The target was a DUF1059 domain-containing protein from Acidobacteriota.

Target sequence: MLCFMRRFTMARVLYCNDLVPGCTFEARGDSDEEILAEFADHVSTAHGMANISDGVMEMVCKAIHEEVRVRSRAAGA

Starting nanobody, numbered sequentially along the chain: QVQLQESGGGLVQPGGSLRLSCAASGSTSSIFLMGWYRQPPGKQREWVATILTKGSTAYADSVKGRFAISRDNAKNTVYLQMNDLKPEDTAVYYCNADMRGGESWGQGTQVTVSS

In silico complex, binder last:
Amino acid sequence: MLCFMRRFTMARVLYCNDLVPGCTFEARGDSDEEILAEFADHVSTAHGMANISDGVMEMVCKAIHEEVRVRSRAAGA
Amino acid sequence: QVQLQESGGGLVQPGGSLRLSCAASGSTSSIFLMGWYRQPPGKQREWVATILTKGSTAYADSVKGRFAISRDNAKNTVYLQMNDLKPEDTAVYYCNADMRGGESWGQGTQVTVSS
């Protein structure tokens, strides 16, 4: 499944800590595209990830899809 | 610098199994995640599976339920268990690491699934 499906329901949060333990950055947005863009900018500048590989893209897209169910009760943010 | 060495490829009958290994050496603390890609004959390289350092996994739809990625942190090694192999799984399989400053790639290991 490609990660280019747009959503505009409720805002979602992607936690960089899930990819890079210890990083407190959070990407927030109303669509997968907004969150991915914010996250890509962050990992490029903060972690030296100059290019987003297909593997990173797929992992991020999976995390965005599943994060609300996993994180919304524990973290609240 | 990170060096990746794949092993475990070979010739196997349809329905068979193989286990690929990818040993990482060098500056392995800079690795964010590792994974497997494959390049079928005459086609472009495609993503297969990824595993984060913390153990979370993701798979391409074409291999879900048949392939399992795992890691051994003590050995800095990632494995791809391939079950129920099909002729369309024939490819050169490459290990990949995403890390600070870019990617690192192995040289590839051939997997051939033929009756």

Every structure and binding effect described here was predicted by computation, not measured.

## Trial 1: Leu52

The swap p.Leu52Ser, in the binder's CDR2, was predicted to improve binding. Leucine had rested against target Met59, which serine only grazed. Meanwhile, the hydrogen bond to the backbone of target His47 passed from binder Arg100 to Gly101. A smaller side chain may have let the nanobody settle differently, and this variant became the working design.

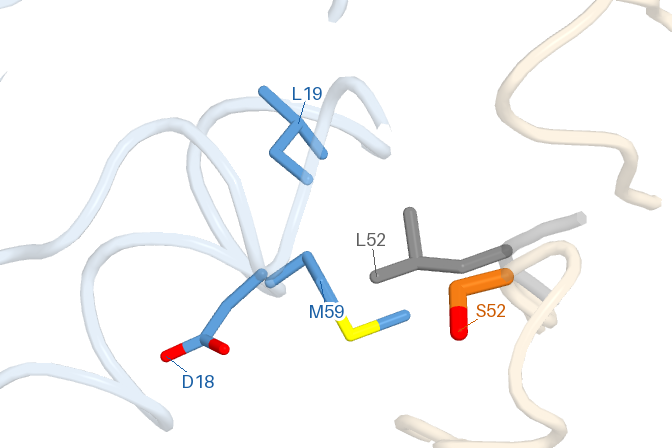
The p.Leu52Ser swap, with the old side chain in gray, the new one in orange, and target Asp18, Leu19 and Met59 in blue. These views use one predicted model apiece and draw its polar contacts as dashes; the description keeps to bonds found in a majority of the models.

## Trial 2: Gly102

In CDR3, p.Gly102Ala lowered predicted affinity and was dropped. Glycine had brushed target Gly48, while alanine made no consistent contact, although binder Phe32 gained one with target Val56. The loop may have needed glycine's backbone freedom.

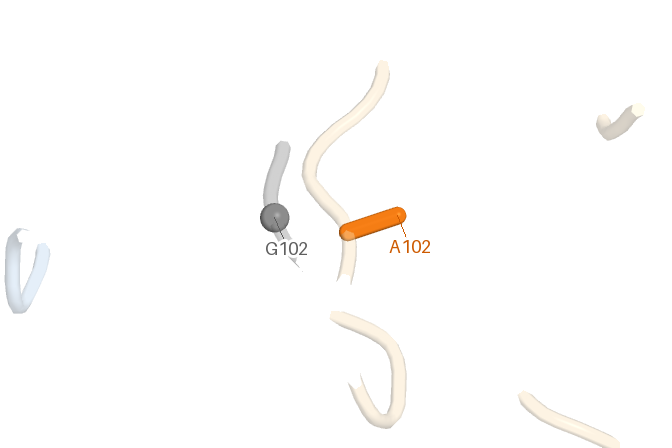
The p.Gly102Ala swap, with no target residue near enough to be shown.

## Trial 3: Asp98

With p.Asp98Trp, also in CDR3, the nanobody was expected to be a stronger binder. Aspartate had hydrogen-bonded to target Ser53 and touched Val56. Tryptophan reached across the target's Val20, Phe39, Val43, Met49 and Val56, and hydrogen-bonded to the backbone of Asn51.

Covering this hydrophobic cluster with a large ring probably drove the gain. Target Ser53 also found new hydrogen-bond partners in binder Tyr37 and Glu103, while binder Thr50 lost contact with target Gly55. Trp98 joined Ser52 in the working design.

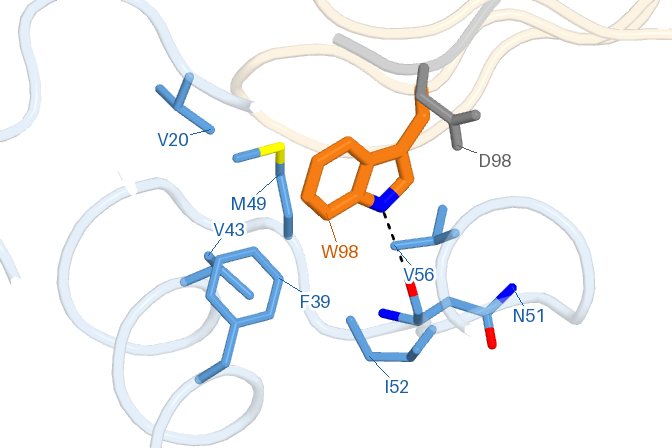
The p.Asp98Trp swap among target Val20, Phe39, Val43, Met49, Asn51, Ile52 and Val56.

## Trial 4: Lys54

The CDR2 swap p.Lys54Arg was predicted to be neutral. Arginine preserved the salt bridge to target Asp18 but lost lysine's hydrogen bond to the backbone of target Asn17, suggesting that this bond added little. The working design kept lysine.

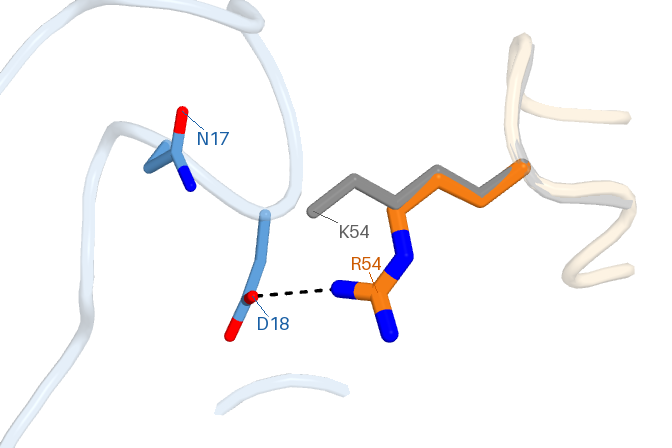
The p.Lys54Arg swap beside target Asn17 and Asp18.

## Trial 5: Phe32

In CDR1, p.Phe32Leu was predicted to be strongly deleterious and was discarded. Leucine still met target Val20 and Met49 but no longer reached Pro21. Binder Trp98 also lost target Val20, and binder Glu103 lost its hydrogen bond to target Ser53. Although the position stayed hydrophobic, the new shape seemed to loosen contacts beyond its own.

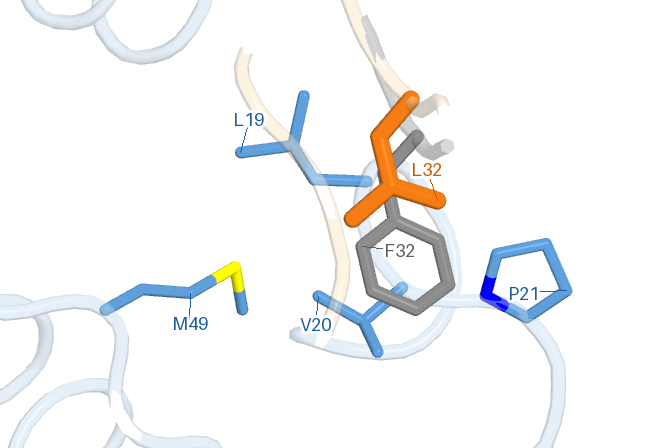
The p.Phe32Leu swap with target Leu19, Val20, Pro21 and Met49.

## Trial 6: Gly101

Predicted affinity was lower with p.Gly101Phe in CDR3, so glycine stayed. Phenylalanine retained the backbone-to-backbone hydrogen bond with target His47 and added packing against His47 and Gly48. The contacts alone did not explain the loss, though a side chain here may have strained the loop.

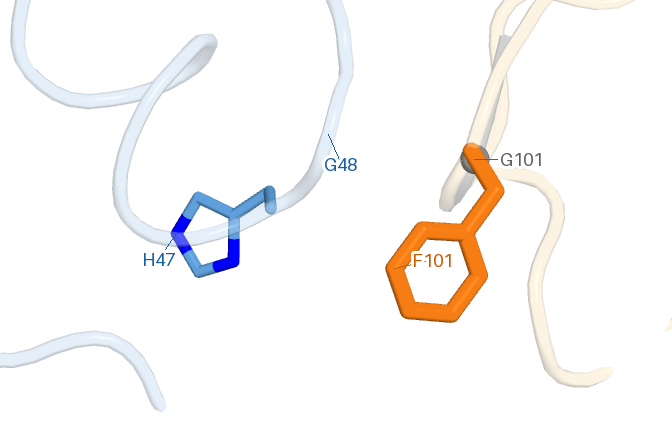
The p.Gly101Phe swap next to target His47 and Gly48.

## Trial 7: Gly101

At the same position, p.Gly101Thr was predicted to impair binding severely and was not kept. Threonine lost the backbone bond to target His47 and formed no lasting contact in its place, while binder Trp98 lost target Val43. Threonine branches close to the backbone and may have resisted a conformation that glycine adopted easily.

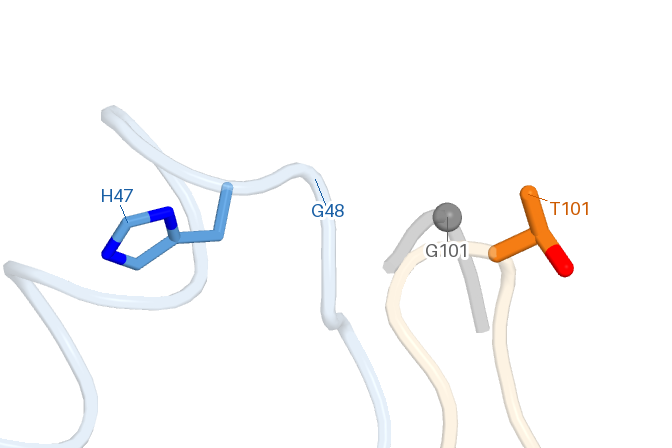
The p.Gly101Thr swap next to target His47 and Gly48.

## Trial 8: Thr57

The swap p.Thr57Ser in CDR2 was predicted to be harmless but brought no gain. Both residues hydrogen-bonded to target Lys62 through their backbone, which probably made threonine's extra methyl group dispensable. The working design was unchanged.

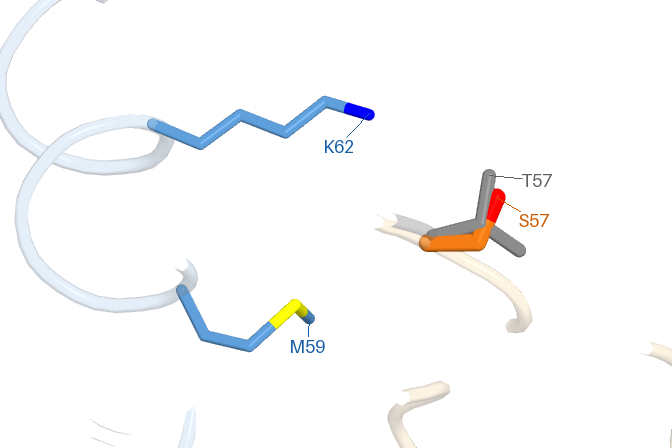
The p.Thr57Ser swap near target Met59 and Lys62.

## Trial 9: Arg100

Predicted affinity hardly moved with p.Arg100Asn in CDR3. Arginine had hydrogen-bonded to target His47, whereas asparagine only skimmed His47 and Met49. Arginine was retained, though neither its bond nor its charge appeared essential.

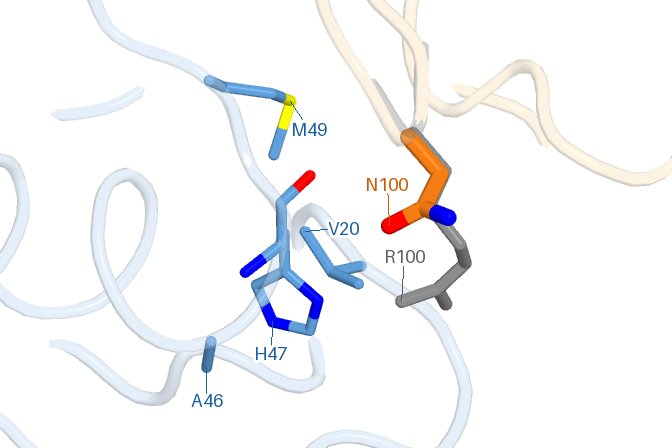
The p.Arg100Asn swap with target Val20, Ala46, His47 and Met49.

## Trial 10: Gly101

The p.Gly101Ile variant was expected to be a much weaker binder and was set aside. Glycine had bonded to the backbone of target His47, but with isoleucine the nanobody could not be placed reliably on the target. Isoleucine shares threonine's early branching, which may explain why both fared worse than the larger phenylalanine.

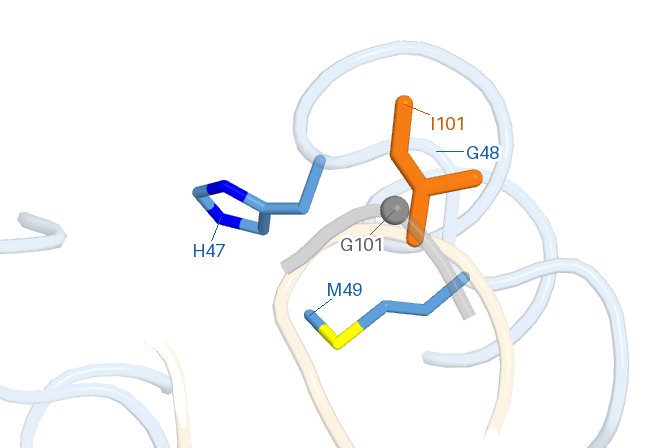
The p.Gly101Ile variant laid onto the earlier design's pose, with target His47, Gly48 and Met49.

## Trial 11: Ser52

Back in CDR2, p.Ser52Arg was predicted to be very harmful. Serine had made only glancing contact with target Met59, and the arginine variant gave no trustworthy binding geometry to compare. Serine stayed, and its advantage over both leucine and arginine suggested limited room here.

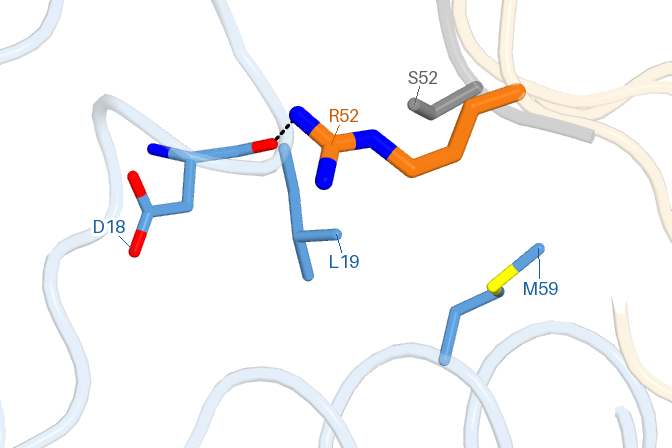
The p.Ser52Arg swap with target Asp18, Leu19 and Met59.

## Trial 12: Trp98

Predicted affinity fell sharply with p.Trp98His, and the working design kept tryptophan. The modelled complex was too uncertain for new contacts to be read. Histidine is aromatic but smaller and more polar, so it probably could not cover the target's Val20, Phe39, Val43, Met49 and Val56 as tryptophan had.

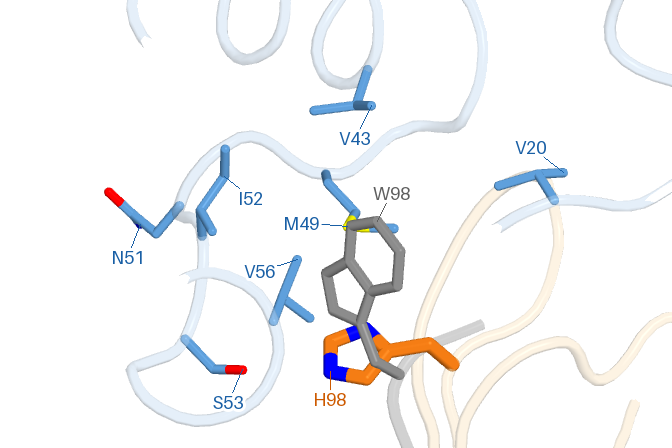
The p.Trp98His swap among target Val20, Val43, Met49, Asn51, Ile52, Ser53 and Val56.

## Trial 13: Thr50

In CDR2, p.Thr50Gln was predicted to be neutral and was not carried forward. Glutamine kept threonine's contact with target Met59 and added Gly55, while binder Trp98 lost target Val20. The gain and the loss may have offset each other.

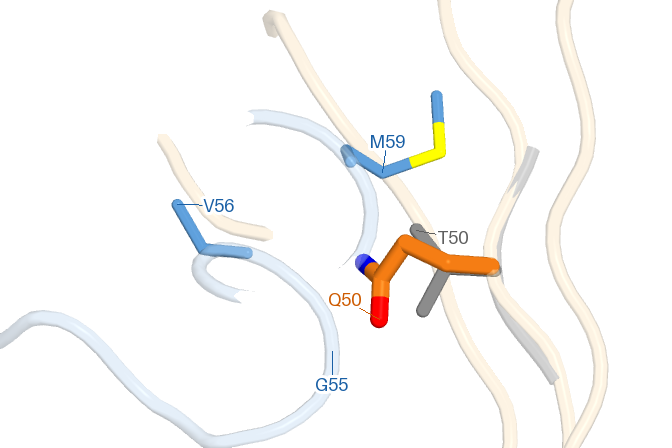
The p.Thr50Gln swap beside target Gly55, Val56 and Met59.

## Trial 14: Met99

The CDR3 swap p.Met99Phe was predicted to impair binding and was dropped. Old and new side chains alike only brushed target Met49, so the contacts offered no explanation.

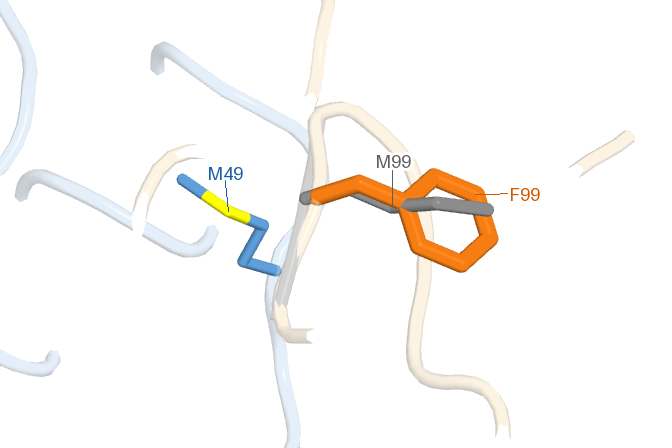
The p.Met99Phe swap near target Met49.

## Trial 15: Leu33

With p.Leu33Gln in CDR1, the nanobody was expected to be a weaker binder, so leucine stayed. Both residues lay against target Val56 and Met59. Binder Thr50 and Ser56 gained contacts with target Gly55 and Met59, respectively, while binder Lys54 lost its hydrogen bond to target Asn17. Placing a polar amide against two hydrophobic side chains was the likely cost.

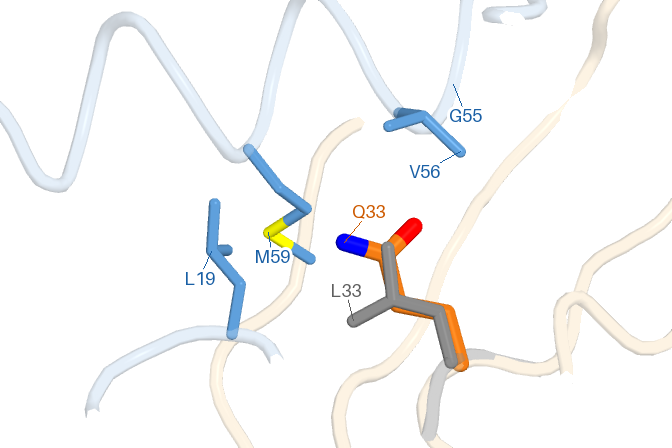
The p.Leu33Gln swap with target Leu19, Gly55, Val56 and Met59.

## Trial 16: Thr53

The binder's CDR2 swap p.Thr53Ser left predicted affinity about the same. Either residue made only faint contact with target Pro21, so there was probably little for a methyl group to change. Threonine remained.

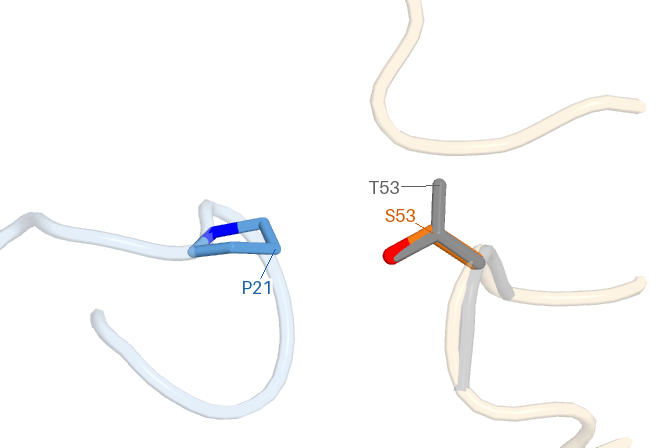
The p.Thr53Ser swap near target Pro21.

## Trial 17: Phe32 and Ala58

The paired swap p.Phe32Val/p.Ala58Val, spanning CDR1 and CDR2, was predicted to be beneficial and entered the working design. Binder Val32 kept target Val20 and Met49 and exchanged Pro21 for Leu19. Binder Val58 nestled against target Glu58, Met59 and Lys62, which alanine had scarcely reached.

Elsewhere, binder Tyr37, Thr50 and Ser52 gained packing against target Ser53, Gly55 and Met59, respectively. Binder Trp98 lost target Val20, and binder Glu103 lost its bond to target Ser53. Fuller packing along the target helix may have helped, but neither swap was tried alone, so neither could take the credit.

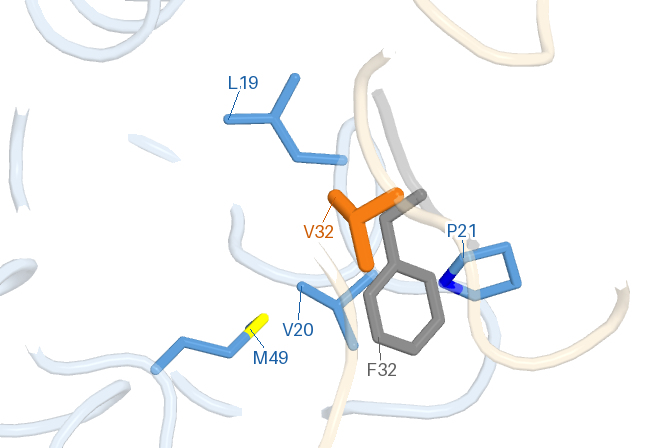
The p.Phe32Val swap with target Leu19, Val20, Pro21 and Met49.

## The resulting design

The best design carried p.Phe32Val/p.Leu52Ser/p.Ala58Val/p.Asp98Trp. It was expected to be a much stronger binder than the starting nanobody, with moderate confidence in its modelled interface.

Final sequence: QVQLQESGGGLVQPGGSLRLSCAASGSTSSIVLMGWYRQPPGKQREWVATISTKGSTVYADSVKGRFAISRDNAKNTVYLQMNDLKPEDTAVYYCNAWMRGGESWGQGTQVTVSS

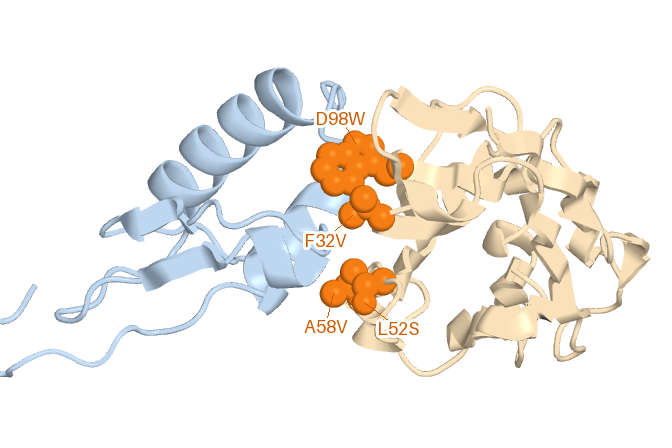
The whole final complex, with the target in pale blue, the binder in pale orange and the side chains that differ from the start as orange spheres.

## What this target wanted

The predictions favored a large hydrophobic anchor at binder position 98. In the final model, tryptophan there contacted target Phe39, Val43, Met49, Ile52 and Val56, and hydrogen-bonded to the Asn51 backbone. They also favored nonpolar coverage nearby: binder Leu33 against target Val56 and Met59, and the binder's Val32 and Val58 as a pair, one by target Leu19, Val20 and Met49, the other on the helix around target Met59. The binder's framework Tyr37 and Trp47 also lined the interface but were never varied.

Elsewhere on the binder, the predictions preferred a small serine at 52 and glycines at 101 and 102, whose backbones bonded to target His47 and Gly48. Lysine and arginine served about equally opposite target Asp18, and binder positions 50, 53, 57 and 100 tolerated the polar alternatives tried.

The binder changes to avoid, by these predictions, were side chains on those two glycines, bulk at 52, a smaller polar residue at 98, glutamine at 33, phenylalanine at 99 and leucine at 32.